Side-chain replacements in a minibinder against a YfiR family protein

A tyrosine stands out from a helix of the target, a YfiR family protein from Burkholderiales, and a loop of our 66-residue minibinder settles around it. All structures and binding outcomes here are computational estimates, and none has been measured.

Target sequence: MDLVTRLLAILRRMLAPLAGVWLMMAGPAHAAEPLEYAVKAAYLAKFPAYVEWPSEAFATPTSPVVVCVVGDDPFGPLLDEALATQQVQGRPMVARRMKAVNRDSGCHIVFFGGNARDEGLRSALVVTDSPSGGGVINFVLRDKRVRFTVDDEAAAQNGLAISSKLLSVALSVKPRGQRG

Starting binder: MIKIVFNEPEDDLLKYYGEFLDENDNELSFSELEKLKEGDIVYYQPPNKSGKIKKWIVKNNKIIKE

Predicted starting complex, target first:
């Protein structure tokens, strides 16, 4: 009765479920539902009305709100369509697609395709739909509808203020720390 | 591709929390909504029952308020 045999049995169990889940997730459920991502795009277009960036985040009073899609782009043209009719306090909205983002990318909203990662971004509203979360705003599918959670602590760390109206409609809110 | 069009500007955040229902009050998923055809009727329930259920219709590949 050796320890190695028991450890291998445990590892086999853990690997088997992971392999099965990965293969099952390769099916059509991975394919972004067009209406789901149209709704998420509509939210991205509306969020800036409820978020205050530091004044330094914009070069001029009319500089656009820049929505950056980093990595995989589940939106395609749905995002551009949602942004085309939006203005936020006289600012148009534009989408950019890129493989990587940093503090100099000029992004006001960052949507991470795949794994969400906040790598020291300042002045960016980080948005994910990853099951692990990790954004300031995290989309979830609840009861066949798009909902979202807000990490208001992460918003504060990025220098953002989120209106109480946006917070009140969130599925949940992680509050910002009281001290400062 | 079918699109959902909210023509009402009021409280844009809340309108995406509502439900689309079939004639039997069954909630429709996004994939079921995408299968709707021209002239089909769906029923929109505002979030938290904040308003009356209203008829919406598929017109020109868009789900719009009737």
């Amino acid at each position: 009765m050796d320890l190695v045999t028991r450890l291998l049995a445990i590892l086999r169990r853990m690997l088997a479920p992971l392999a099965g889940v990965w293969l099952m997730m390769a099916g059509p459920a991975h394919a972004a539902e067009p209406l789901e991502y149209a709704v998420k795009a509509a939210y991205l277009a509306k969020f800036p009305a409820y978020v205050e960036w530091p004044s330094e985040a914009f070069a001029t009073p009319t500089s656009p709100v820049v929505v950056c899609v980093v990595g995989d782009d589940p939106f395609g043209p749905l995002l551009d369509e949602a942004l085309a009719t939006q203005q936020v306090q006289g600012r148009p909205m534009v989408a950019r697609r890129m493989k990587a983002v940093n503090r100099d990318s000029g992004c006001h909203i960052v949507f991470f395709g795949g794994n969400a990662r906040d790598e020291g971004l300042r002045s960016a509203l980080v948005v994910t739909d990853s099951p692990s979360g990790g954004g300031v705003i995290n989309f979830v599918l609840r009861d066949k509808r798009v909902r979202f959670t807000v990490d208001d602590e992460a918003a504060a760390q990025n220098g953002l203020a989120i209106s109480s109206k946006l917070l009140s409609v969130a599925l949940s809110v992680k509050p910002r720390g009281q001290r400062g | 591709m079918i699109k959902i069009v909210f023509n009402e500007p009021e409280d844009d955040l809340l309108k995406y929390y509502g439900e689309f229902l079939d004639e039997n009050d069954n909630e429709l998923s996004f994939s079921e909504l995408e299968k709707l055809k021209e002239g089909d009727i769906v029923y929109y329930q505002p979030p938290n029952k904040s308003g009356k259920i209203k008829k919406w219709i598929v017109k020109n590949n868009k789900i719009i308020k009737e």

That tyrosine is Tyr43, met by binder Leu13, Tyr16 and Tyr17. The binder's first helix lies against target Leu35, while the loop leading into that helix runs past the target's basic Lys144 and Arg145. Each trial modifies the current lead, initially this starting design, and is compared with it.

The L28I variant is predicted to bind the target worse. Binder Leu28, in the loop before the helix, only grazes target Lys144, yet with isoleucine the complex cannot be modelled reliably. So light a contact hardly explains the loss, though branching near the backbone may disturb the loop.

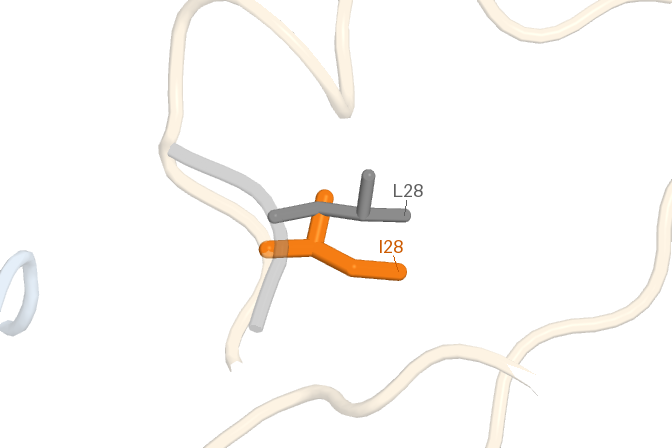
L28I, with the old side chain gray and the new one orange; target residues, blue in close-ups, are too distant to appear here. Throughout, dashed lines are the polar contacts of just the one model drawn; a bond that most other predictions lack is treated as absent in the text.

With F30V, predicted affinity falls steeply. Phe30, on the binder's first helix, nestles among target Leu35, Glu36, Val39, Leu141 and Val146. The valine variant has no dependable placement, probably because the small side chain cannot fill this largely hydrophobic patch.

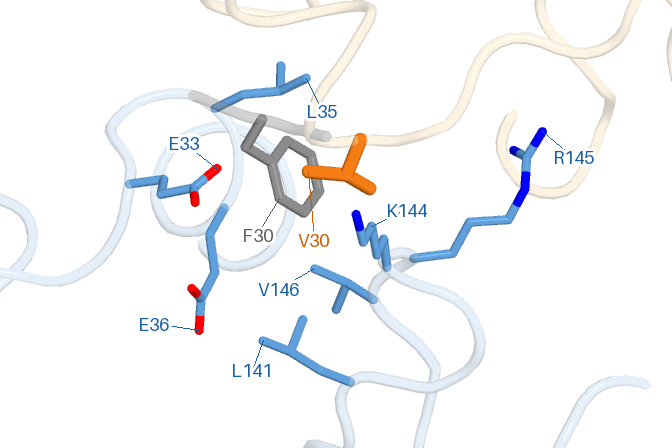
F30V, with target residues including Leu35, Glu36, Leu141 and Val146.

What Y17L does is boost modelled binding, and the variant becomes the current lead. In the binder loop, Tyr17 lies against target Tyr43, Arg147, Phe148 and Val169, hydrogen bonding to Arg147 and the Val169 backbone. Leucine rests on Arg147 and bonds through its own backbone to target Arg145, while binder Leu13 gains contact with target Lys165. Position 17 touches less, so perhaps the smaller side chain lets the whole loop sit better.

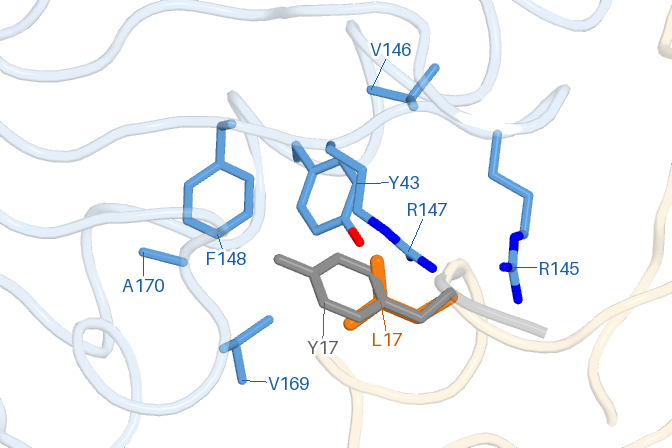
Y17L, with target Tyr43, Arg145, Arg147 and Val169 among the surrounding residues.

One would expect the F30Q variant to bind far more weakly than the current lead. The binder's ring covers the target patch around Leu35, Val39 and Val146, now reaching Arg145 too, and glutamine yields no convincing complex. It is longer than valine, but its polar amide is presumably a poor match for that surface.

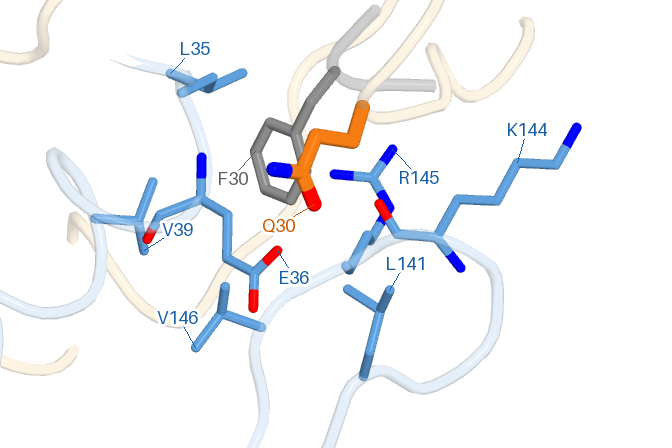
F30Q beside target Leu35, Val39, Leu141 and Val146.

The variant combining I2F and L17K binds far worse in the calculation. Binder Ile2, in the N-terminal loop, brushes target Leu35, and Leu17 leans on target Arg147; afterwards the binder's position is uncertain. Lysine near target Arg145 and Arg147 could be repelled, but its effect cannot be separated from the phenylalanine's.

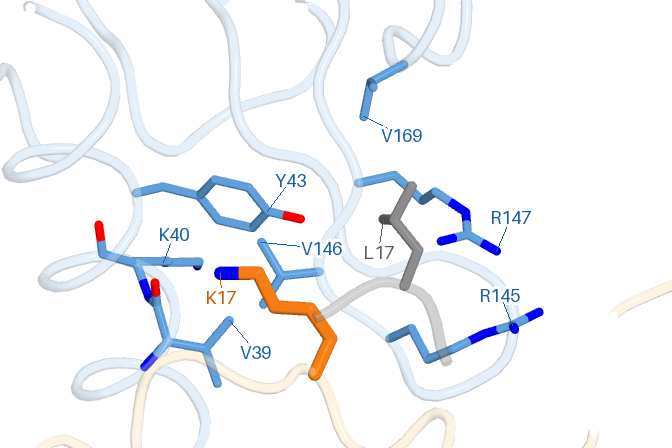
L17K laid onto the earlier design's pose, near target Tyr43, Arg145 and Arg147.

With M1S and E27K together, predicted affinity rises, and both are carried forward. At the binder's tip, Met1 touches target Pro34 and Leu78, whereas serine scarcely reaches Pro34. In the loop before the helix, Lys27 retains the backbone hydrogen bond to target Lys144 but gives up Glu27's packing there and its salt bridge to target Arg145. These thinner contacts do not explain the gain, and neither replacement can claim it alone.

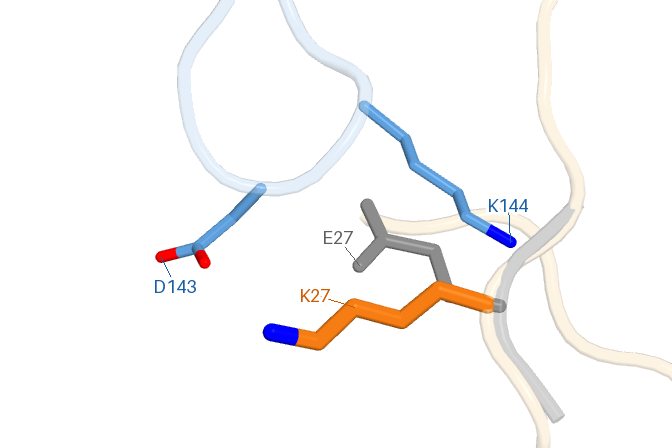
E27K beside target Asp143 and Lys144, with the old binder laid onto the new pose.

The effect of E23Y with L28Q is to reduce computed binding sharply. Binder Glu23, in a loop, has no lasting target contact and Leu28 only skims target Lys144, yet the variant cannot be placed with confidence. The earlier isoleucine result makes position 28 a suspect, although the tyrosine may contribute.

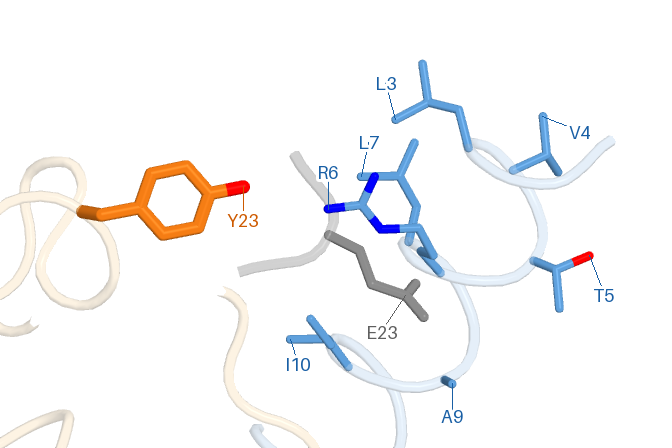
E23Y laid onto the earlier design's pose, with target residues including Leu3, Arg6 and Ile10.

The S29R variant would be expected to bind much more weakly. Binder Ser29 sits just before the helix, against target Lys144, and with arginine no reliable arrangement emerges. A long, positive side chain beside target Lys144 and Arg145 plausibly brings both crowding and repulsion.

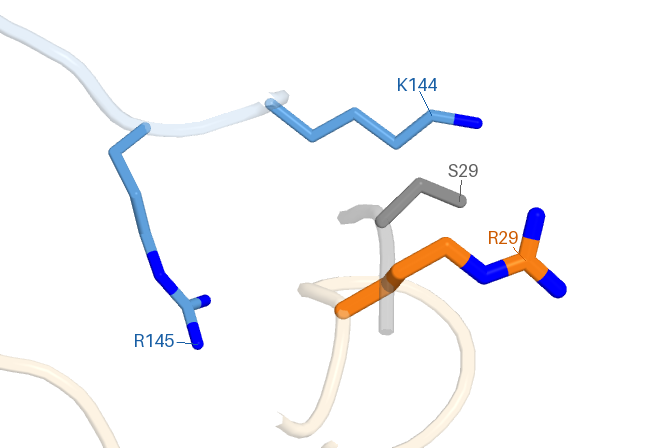
S29R with target Lys144 and Arg145.

The E23V variant is predicted to bind about as well, and the current lead stays. Neither glutamate nor valine at this binder loop position holds a persistent target contact, which fits the indifference to losing the charge.

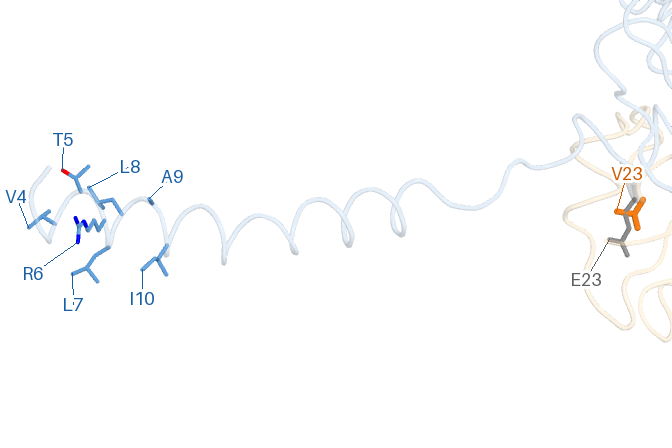
E23V with the target stretch from Val4 to Ile10.

With K27N, modelled affinity rises greatly, making this the current lead. Binder Lys27 offers only its backbone hydrogen bond to target Lys144. Asparagine keeps that and adds hydrogen bonds to the target's Asp143 backbone and Arg145, while the backbone of binder Leu28 also bonds to Arg145. A short, neutral amide, able to donate and accept, seems to fit this turn better than either glutamate or lysine.

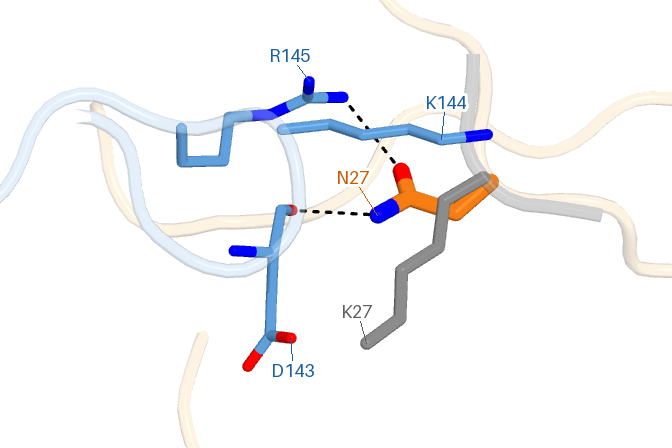
K27N with target Asp143, Lys144 and Arg145.

What F20W does is cut predicted binding severely. Phe20, on the binder's second strand, just reaches target Arg145, and tryptophan makes no stable contact. Binder Glu19 comes to rest on Arg145, but Gly18 and Asn27 lose their hydrogen bonds to it, and Leu17 leaves target Arg147. The larger ring apparently unsettles its neighbours.

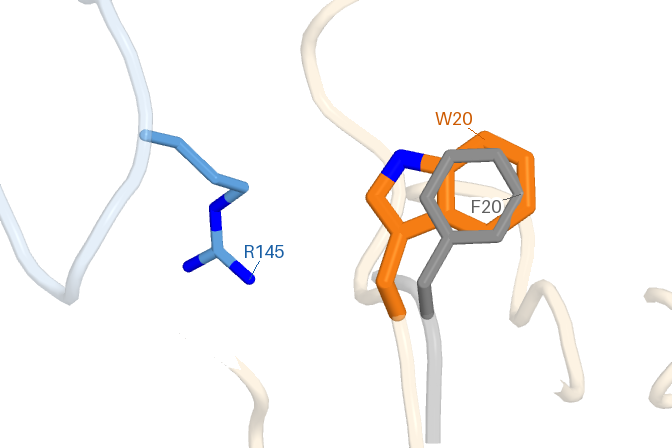
F20W with target Arg145.

One would expect D11Q with G18D to bind far more weakly. Of these binder loop residues, Asp11 pairs with target Lys165, which glutamine no longer contacts. Asp18 trades glycine's backbone hydrogen bond to target Arg145 for packing there, a bond to the target's Val146 backbone and a salt bridge to its Arg147. The binder shifts, its Glu19 gaining salt bridges to both arginines while its Ser1, Ile2 and Asp12 lose packing. The new ion pairs seem not to repay the disruption, and either replacement could be responsible.

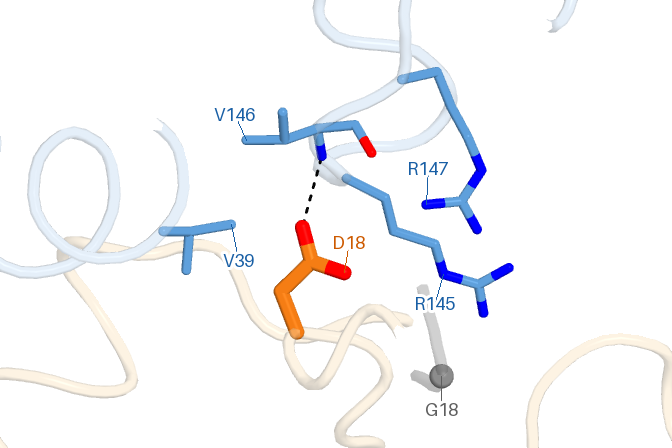
G18D near target Val39, Arg145, Val146 and Arg147, with the old binder laid onto the new pose.

The E34F variant is computed to bind far worse. Glu34, on the binder's first helix, lies against target Pro34 and Leu35 and hydrogen bonds to the Leu35 backbone. With phenylalanine the binding geometry is unresolved, perhaps because a bulky ring is ill suited to an exposed backbone amide.

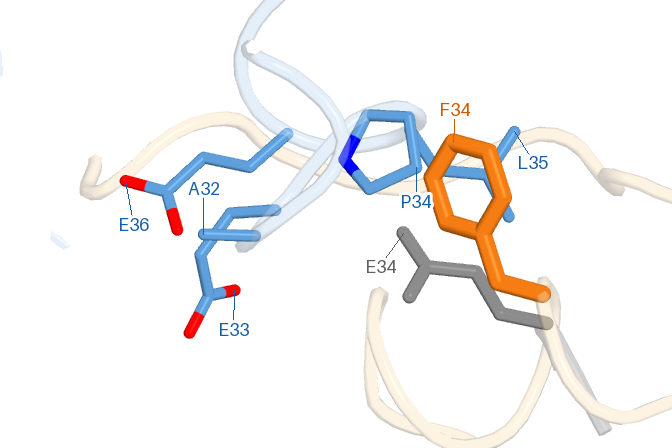
E34F laid onto the earlier design's pose, beside target Ala32 through Glu36.

With L33H, predicted affinity drops a long way. Binder Leu33, on the same helix, makes a hydrophobic contact with target Leu35, and the histidine variant gives no trustworthy complex. A rigid, polar ring probably cannot reproduce the fit between leucines.

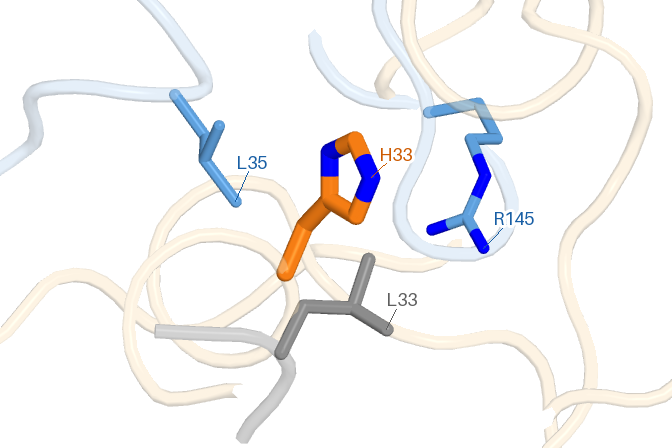
L33H laid onto the earlier design's pose, with target Leu35 and Arg145.

The L13K replacement greatly reduces modelled binding. From its loop, binder Leu13 tucks among target Tyr43, Tyr50, Lys165, Leu166 and Val169, with a backbone hydrogen bond to Tyr43. Lysine merely brushes target Lys46 and Tyr50. Binder Leu14 and Leu17 pick up contact with Tyr43, but binder Asp11 loses its salt bridge and the N-terminus loses packing. A positive charge is probably unwelcome in a hydrophobic pocket edged with lysines.

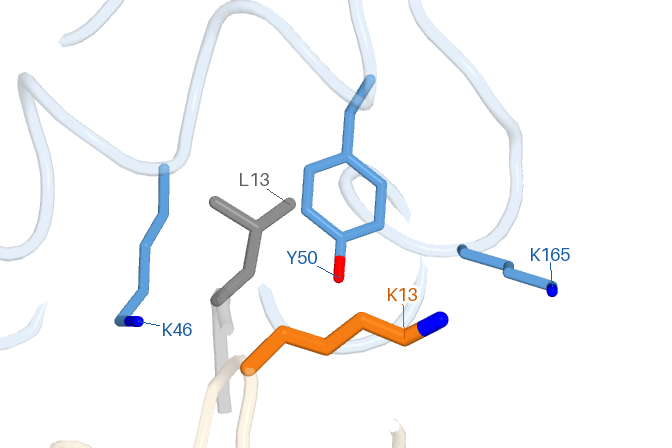
L13K near target Lys46, Tyr50 and Lys165, with the old binder laid onto the new pose.

The variant with D12E and E34D would be expected to bind about as tightly, and neither replacement is kept. In the binder loop, Glu12 preserves aspartate's packing and salt bridge with target Lys46. On the helix, the shorter Asp34 loses the hydrogen bond and only grazes target Leu35. That bond therefore looks dispensable, unless the two changes offset each other.

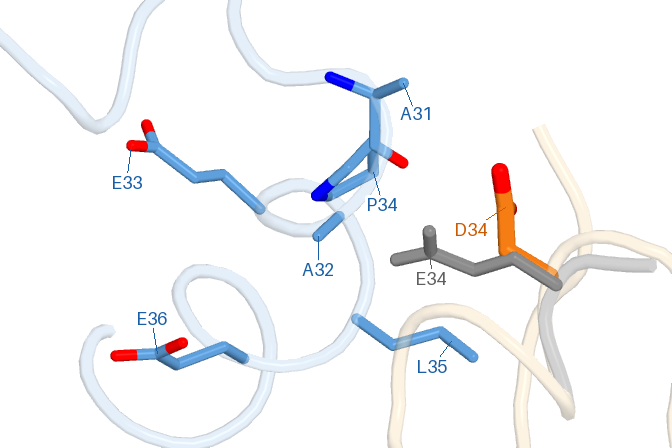
E34D with target Ala31 through Glu36.

The best design overall carries M1S, Y17L and E27N, the last reached by way of lysine. It is predicted to bind far better than the start, with a confidently modelled interface.

Final binder: SIKIVFNEPEDDLLKYLGEFLDENDNNLSFSELEKLKEGDIVYYQPPNKSGKIKKWIVKNNKIIKE

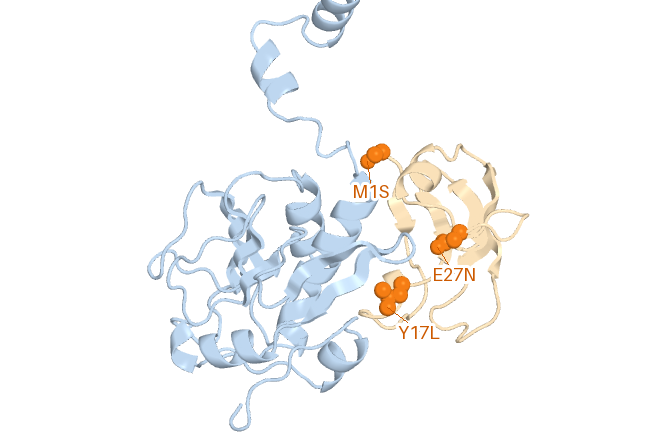
The final complex, with the target pale blue, the binder pale orange and side chains that differ from the start as orange spheres.

The predictions favor hydrophobic anchors on the binder: leucine at 13 beside target Tyr43, phenylalanine at 30 between target Leu35 and Val146, and leucine at 33 against Leu35. Along the target's Asp143 to Arg147 stretch, they favor neutral residues and hydrogen bonds, with asparagine at binder position 27, leucine over tyrosine at 17 and a small serine at 29. The best design also keeps Gly18, and acids at 11 and 12 facing target Lys165 and Lys46, though none of these is tested alone.

They argue against positive charge at binder positions 13 and 29, small or polar substitutes for Phe30, histidine at 33, and added aromatic bulk at 20 or 34. Binder Leu28, like Phe20, is best left alone despite little side-chain contact, since such residues may hold their neighbours in place against the target.